User: The target is a DUF192 domain-containing protein from an Actinomycetes bacterium.

Target sequence: MLWLTIACGSELPGSEDGSGSSGSSGKGSAGSVERRPGFSTGTGLIRTGDRTIRLDLEIARSPAQRAFGLMHRESLAERAGMVFLFETESTGGFYMKDTLIPLSIAFLDSEGAILRILDMDPCKEEPCKVYYPNVTYTSALEVNQGPFVKWGVSEGDVIELRL

Starting nanobody, numbered sequentially along the chain: QVQLVESGGGLVQTGDSLRLSCAASGRTFSDYTMGWFRQAPGKERELVAAISRSGSRTYYADFAKGRFTISRDNAKNMLYLRMSSLKPEDTAVYYCAAQYGYDLGYHFFDFNYWGQGTQVTVSS

Predicted starting complex, target first:
């Protein structure tokens, strides 16, 4: 078993992976993410009513990946998204400067249940709105704004992540 | 690591003004995005205001707009919240918070350093 490789992808881990988490206090210098980081991929299954919706997800696991998120994306496929993973619980918020597409975000508990859904609109000029769920969550899922309503996805539905 | 100590809380009357202060020590203060949060009994902690590392960007919750002003003095390692036109519903423990790394402006941010809190009580 190769524990130098993270989650998915058969390629070399190109980055730090693995053990780096213990030193992830986020120190060093103040961070800056000038280029789009690489993202590994996975799938999500949303179970709502008698339907199961399959999503193709990019994974934001590192601080740099989470900080960058979907910034500068001009489009997402209807069943594409990004999942934000945290080593511990989070109460963090989201900011839509330089995020060019309208998004919906679902905040998840440790069992994948949706605690809160917010719709987030691109911000063209500061000061921008900050989106806080005002709940403690363990992961968050972003998709295009619209599909959750189309699919009948609401708070309390469960998302199974296969990452 | 940064340490944060709030001060300036207390008992005031409806309509009063109050200034909260947060003294930072340990690491370079100007590297941190700063915020004020509050938590009333039985409620979730909520963001009141946030300010970028340089002070050039600010955010205010809807209930704070027009009444509260966040500011920072990087030379003195101080964060401030000036609260005016206080109402009983502003009664809460107020917390100073900081995030090292990615400034206000990136897609995700999370405050990871917290003070002990200072009580503000607004009587009617």

Expert: Every structure and effect on binding here is computed by a prediction model rather than measured.

User: The binder's H107, in CDR3, rests against target M71, F84 and F94. It hydrogen-bonds to T99, E142 and the backbone of A67 and Y95. Is predicted binding preserved, improved or reduced following H107S?

Expert: Sharply reduced. The model cannot place this variant reliably. Serine is probably too short to fill the site or reach histidine's polar partners. The starting nanobody remains the working design.

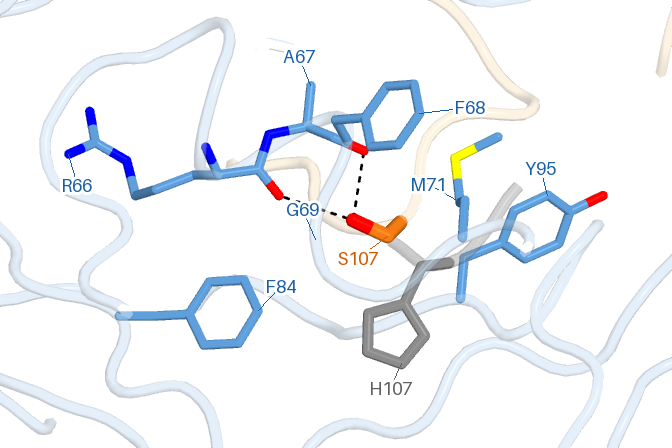
H107S near target A67, M71, F84 and Y95, with the old side chain gray, the new one orange and the target's residues blue. Dashes in these pictures mark polar contacts in a single prediction; the text counts only contacts that most of the models share.

User: G105, also in CDR3, only grazes target Y95 and K97. Is G105S a predicted upgrade?

Expert: No, it's a downgrade, and the edit is dropped. Serine brushes target M71 and the binder shifts. Its H107 gains contact with G69, but L47 leaves target Y132, Y102 leaves A64, and R57 stops packing on E126 and approaches the like-charged K97. The loop may need a backbone shape that glycine adopts more easily.

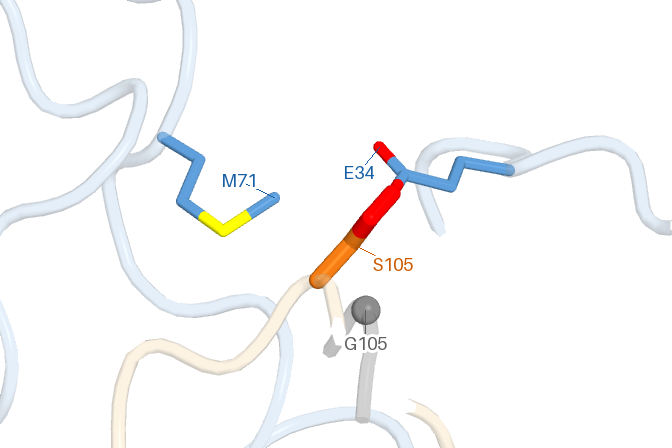
G105S with target E34 and M71.

User: The binder's F109 lies against target G93, F94 and V130, and pairs backbone to backbone with G93. Is F109D bad news for predicted binding?

Expert: Yes, it suffers badly, and no dependable pose emerges. Aspartate likely puts a charge on a largely nonpolar patch while removing the ring that covered it.

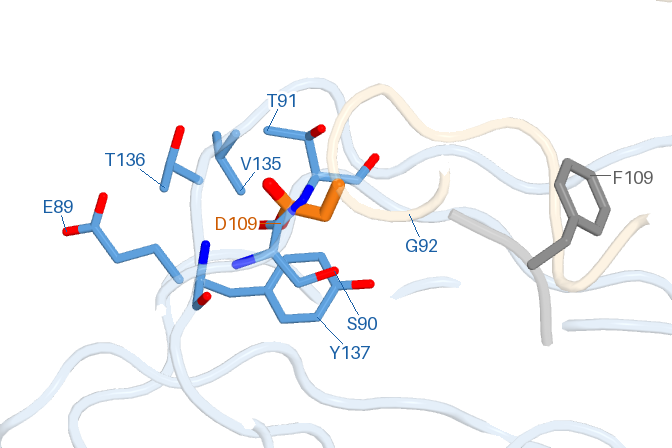
F109D with target S90, T91, G92 and Y137.

User: In CDR3, Y106 touches target V33 and A67 and hydrogen-bonds to the V33 backbone, while F111 has no steady contact. What does Y106L/F111R do to predicted binding?

Expert: It reduces it greatly, leaving the binder's position uncertain. Leucine lacks tyrosine's ring and hydroxyl, and arginine might disturb the loop's own packing, but the two effects can't be separated.

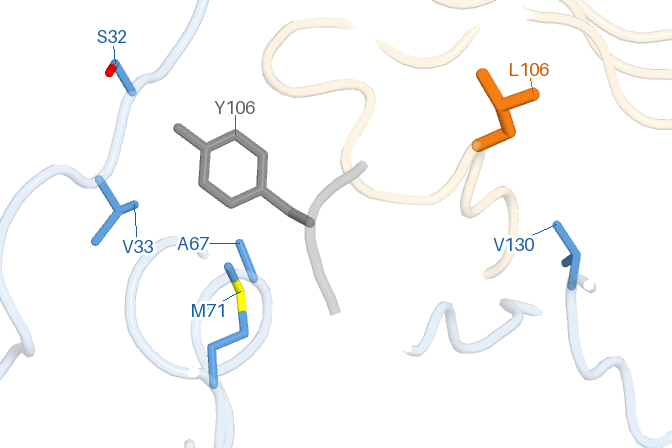
Y106L with target S32, V33, A67 and M71.

User: Back to the binder's F109, on target G93, F94 and V130. Does the model see F109G as an upgrade?

Expert: No, it's a steep downgrade, with no convincing complex. Glycine adds no charge and can still make backbone bonds, so losing the large side chain seems harmful in itself.

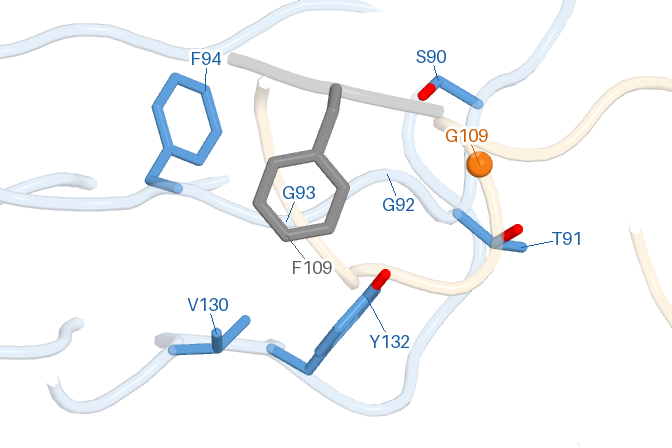
F109G with target G93, F94, V130 and Y132.

User: G101/F109 is another pair in CDR3: the glycine just skims target A30 and G31, and the ring covers G93, F94 and V130. Real talk, is G101L/F109W bad news?

Expert: No, good news: predicted binding rises, and this becomes the working design. W109 keeps the backbone bond to G93 and lies on target Y95 and V130, while L101 makes no lasting contact.

The pose shifts, adding hydrogen bonds from the binder's E44 to target N134 and from its Y59 to the C128 backbone. Its L47 stops packing on Y132, its R57 stops packing on E126, and its D110 loses a bond to the G92 backbone. The broader ring may suit this surface, or leucine may steady the loop; neither edit can be credited alone.

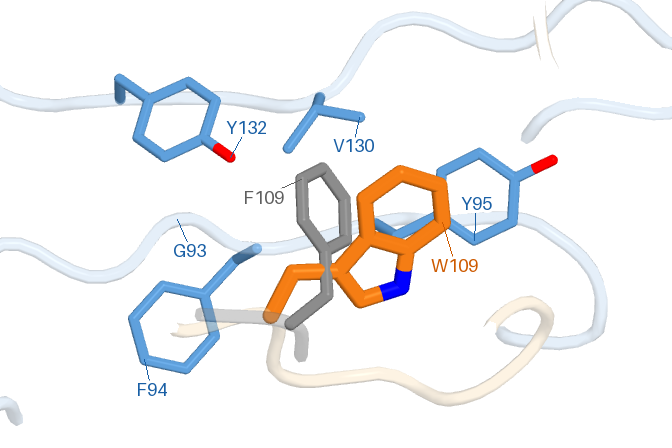
F109W with target G93, F94, Y95 and V130.

User: With the binder's W109 now on target Y95 and V130, is predicted binding preserved, improved or reduced following W109R?

Expert: Heavily reduced, and the model finds no settled arrangement. Arginine is large, but also flexible and charged. Taken with aspartate and glycine, this suggests the position needs a broad, mostly nonpolar face.

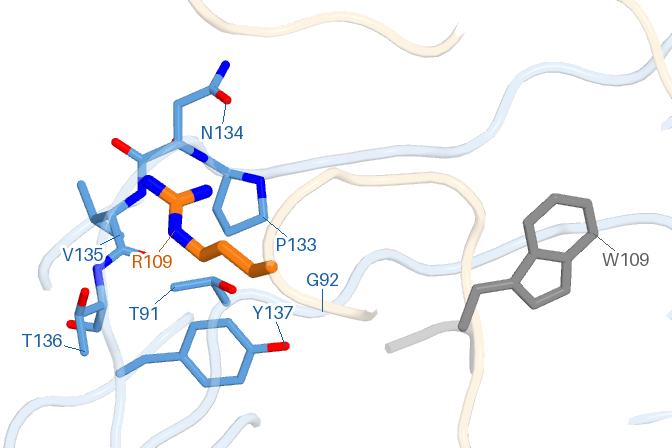
W109R with target T91, G92, N134 and Y137.

User: Y59, in CDR2, contacts target Y95 and V130 and bonds to the C128 backbone. The binder's H107 still sits among M71, F84, F94, T99 and E142. Is Y59D/H107S an upgrade in the predictions?

Expert: No, it's a major downgrade, without a trustworthy pose. H107S was already very damaging in the starting nanobody and could account for this, so little can be said about Y59D.

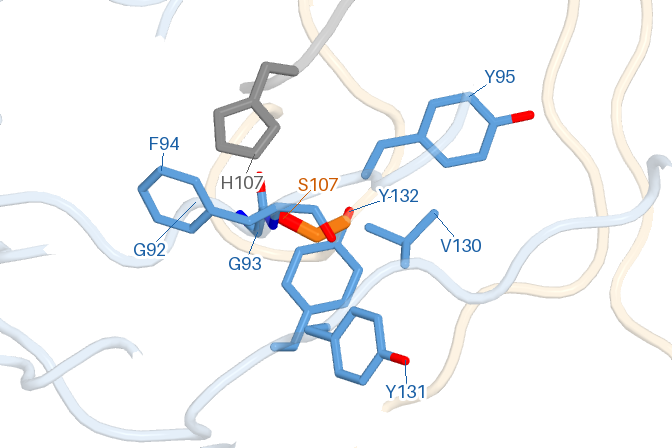
H107S with target G93, F94, Y95 and V130.

User: Is H107G, removing the side chain that bonds to target T99 and E142, bad news for computed binding?

Expert: Yes, it suffers severely, and the docking becomes unreliable. Backbone bonds to A67 and Y95 remain chemically possible, but apparently cannot hold the loop without the imidazole ring.

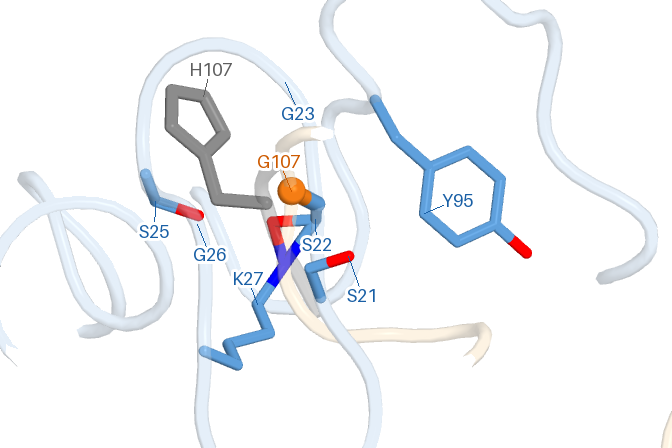
H107G with target S25, G26, K27 and Y95.

User: Its neighbor in the binder, F108, nestles against target R66, F86, G92 and F94. How does predicted binding respond to F108N?

Expert: It is strongly reduced, and no clear binding mode remains. A small polar amide is probably a poor substitute for a phenyl ring packed against two of the target's own.

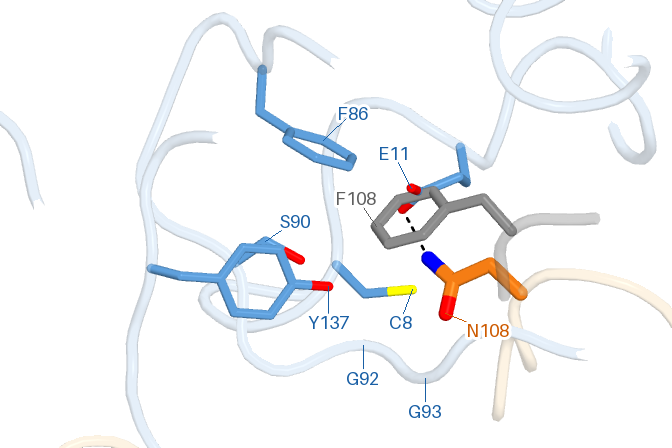
F108N with target F86, S90, G92 and G93.

User: H107W puts a bigger ring where the binder's histidine meets target M71, F84, F94, T99 and E142. Is it a predicted upgrade over the working design?

Expert: No, it's a large downgrade, and the model can't seat the binder with confidence. Tryptophan likely crowds the site and cannot copy histidine's hydrogen-bond geometry. Smaller and larger replacements both fare poorly, which points to a specific fit.

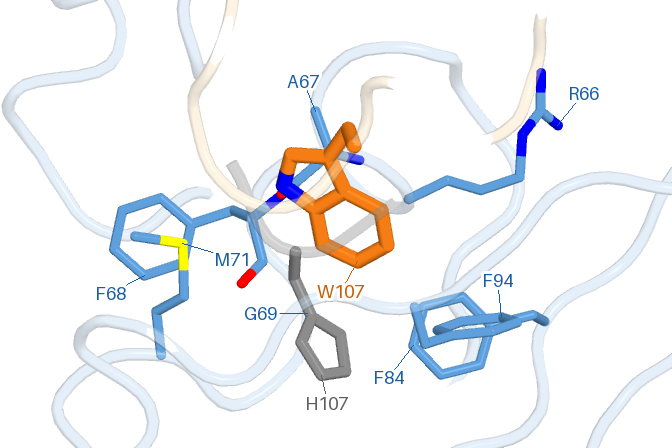
H107W with target A67, M71, F84 and F94.

User: R53, in CDR2, has only a glancing contact with target A30, while the binder's F108 lies against R66, F86, G92 and F94. Is R53W/F108V bad news?

Expert: Yes, predicted binding falls a long way, and the pose is unresolved. Valine is nonpolar but may be too short to replace the ring. A contribution from R53W can't be excluded.

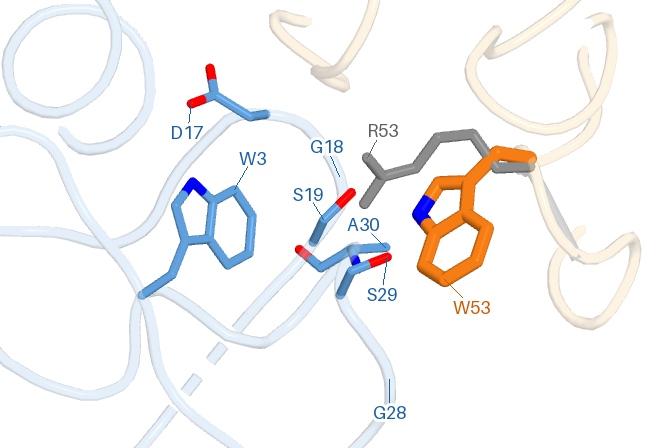
R53W with target G28, S29 and A30.

User: F108Y adds just a hydroxyl to the binder's ring beside target F86 and F94. Is predicted binding preserved, improved or reduced?

Expert: Drastically reduced, with no credible placement. The ring's tip probably points into a tight space where a hydroxyl lacks room or a partner. Being aromatic does not appear to be enough here.

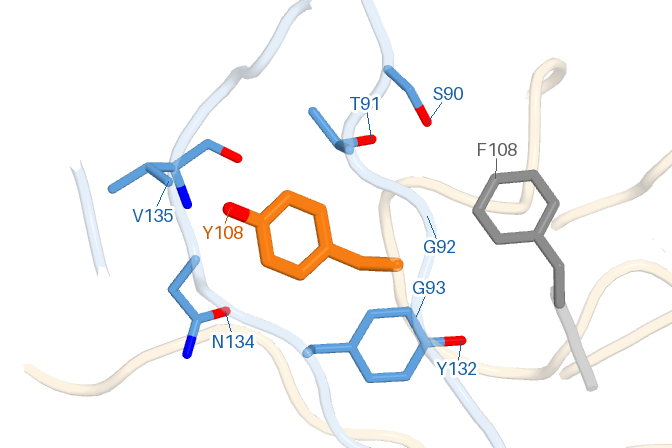
F108Y with target S90, G92, G93 and Y132.

User: In the working design, Y102 of CDR3 leans on target P63 and A67 and hydrogen-bonds to R66. Is Y102V a predicted upgrade?

Expert: Yes, it's an upgrade, and it joins G101L/F109W in the working design. The pose shifts, and valine touches only A67. The contacts alone don't explain the gain, though a compact side chain may let the loop settle more comfortably against this target helix.

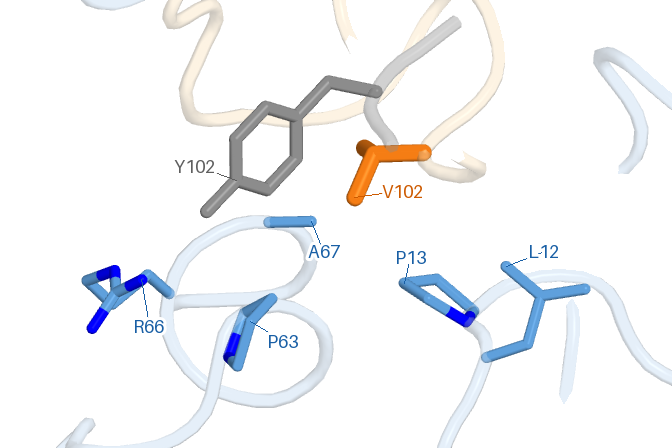
Y102V with target P63, R66 and A67.

User: The binder's Y106 now lies across target A67, F68 and M71. Is Y106R bad news in the model?

Expert: Yes, predicted binding suffers greatly. Arginine still reaches A67 and M71 but misses F68. As the binder shifts, its F37 leaves target Y132, and its E44 and Y59 lose their bonds to N134 and C128. A flat ring probably suits this nonpolar patch better and helps orient the whole nanobody.

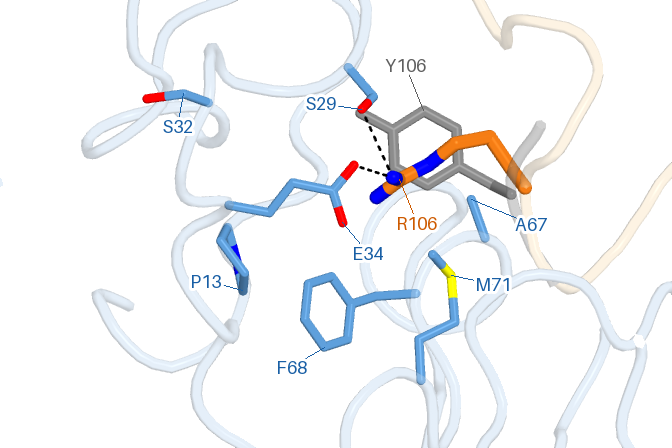
Y106R with target A67, F68 and M71.

User: Y113, at the end of CDR3, has no stable contact with the target. Is predicted binding preserved, improved or reduced following Y113W?

Expert: Preserved. The pose moves, but tryptophan finds no steady partner either, which may be why the swap matters so little. The working design keeps Y113.

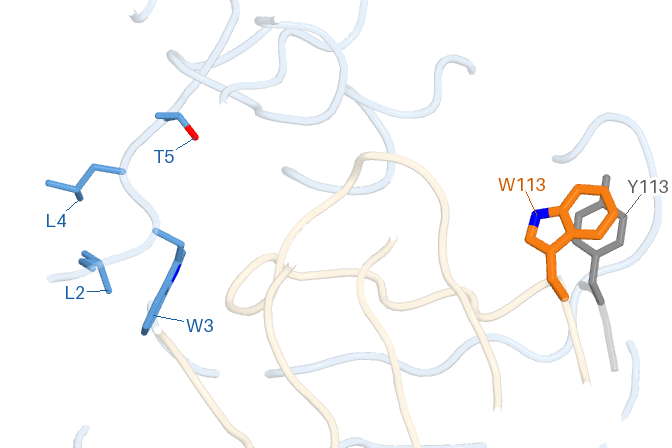
Y113W with target L2, W3, L4 and T5.

User: S56, in CDR2, makes no regular contact. The binder's F108 packs against target R66, F86, G92 and F94, and now also shares a backbone bond with A67. Is S56G/F108R expected to be an upgrade?

Expert: No, it's a deep downgrade, and the model offers no firm pose. Arginine would bring a positive charge into a nonpolar site beside target R66. That makes it the likelier cause, given the other edits at 108, although S56G isn't tested separately.

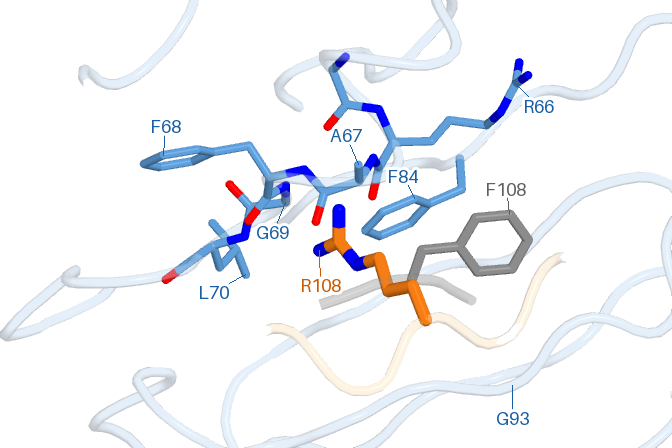
F108R with target R66, A67, F68 and F84.

User: Neither Y100 nor Y113 in the working design's CDR3 touches the target consistently. Is Y100D/Y113V bad news for predicted binding?

Expert: Yes, it suffers heavily. The binder shifts, its D100 meets target M1 and its L101 meets P63, while its D110 loses a hydrogen bond to S90. V113 stays out of contact. These changes hardly explain so large a drop; one or both tyrosines may support the loop's shape.

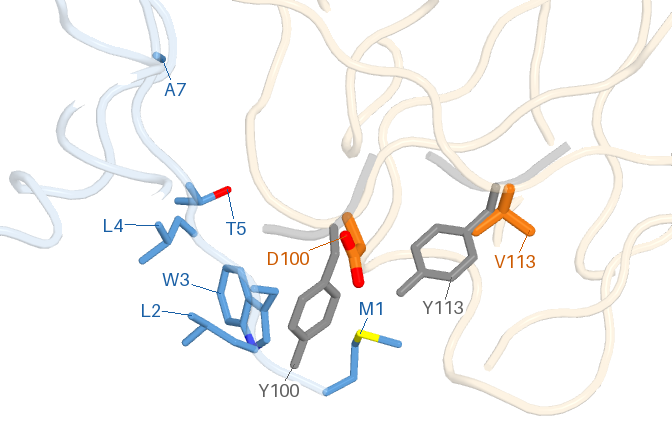
Y100D/Y113V with target M1, L2, W3 and L4.

User: Which design comes out best overall?

Expert: The one carrying G101L/Y102V/F109W. It is predicted to bind far better than the starting nanobody, although its modelled interface is only moderately confident.

Final sequence: QVQLVESGGGLVQTGDSLRLSCAASGRTFSDYTMGWFRQAPGKERELVAAISRSGSRTYYADFAKGRFTISRDNAKNMLYLRMSSLKPEDTAVYYCAAQYLVDLGYHFWDFNYWGQGTQVTVSS

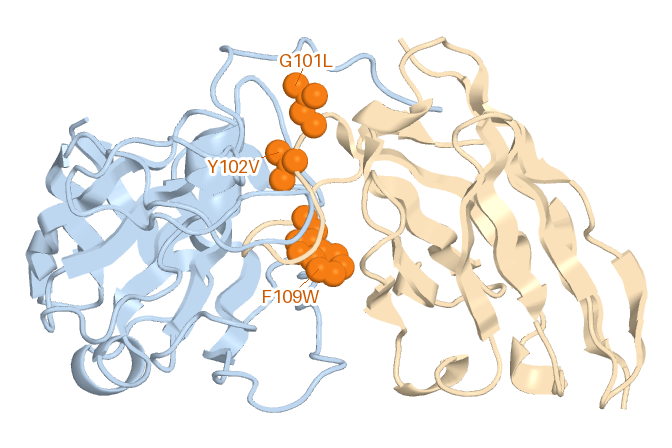
The final complex, with the target pale blue, the binder pale orange and side chains that differ from the start as orange spheres.

User: What does this target want from a binder?

Expert: The predictions favor a CDR3 anchored by positions 106 to 109, with backbone bonds to target A67, G93 and Y95. They favor histidine at 107, packing among M71, F84 and F94 while bonding to T99 and E142, and phenylalanine at 108, against F86 and F94. On either side they favor aromatic rings: tyrosine at 106 over A67, F68 and M71, and tryptophan at 109 over Y95 and V130, adopted together with leucine at 101. Compact valine does better than tyrosine at 102, and glycine better than serine at 105.

In the model, support comes from the binder's D110 at target S90, R57 at E126, Y59 at Y95, C128 and V130, and framework F37, L47 and E44 around Y132 and N134. None of these is tested alone.

The predictions argue against charge at 106 or 109, against stripping the ring from 109, and against replacing H107 or F108, even with another aromatic residue. They also discourage swapping Y100 and Y113 together for smaller residues, although neither steadily touches the target.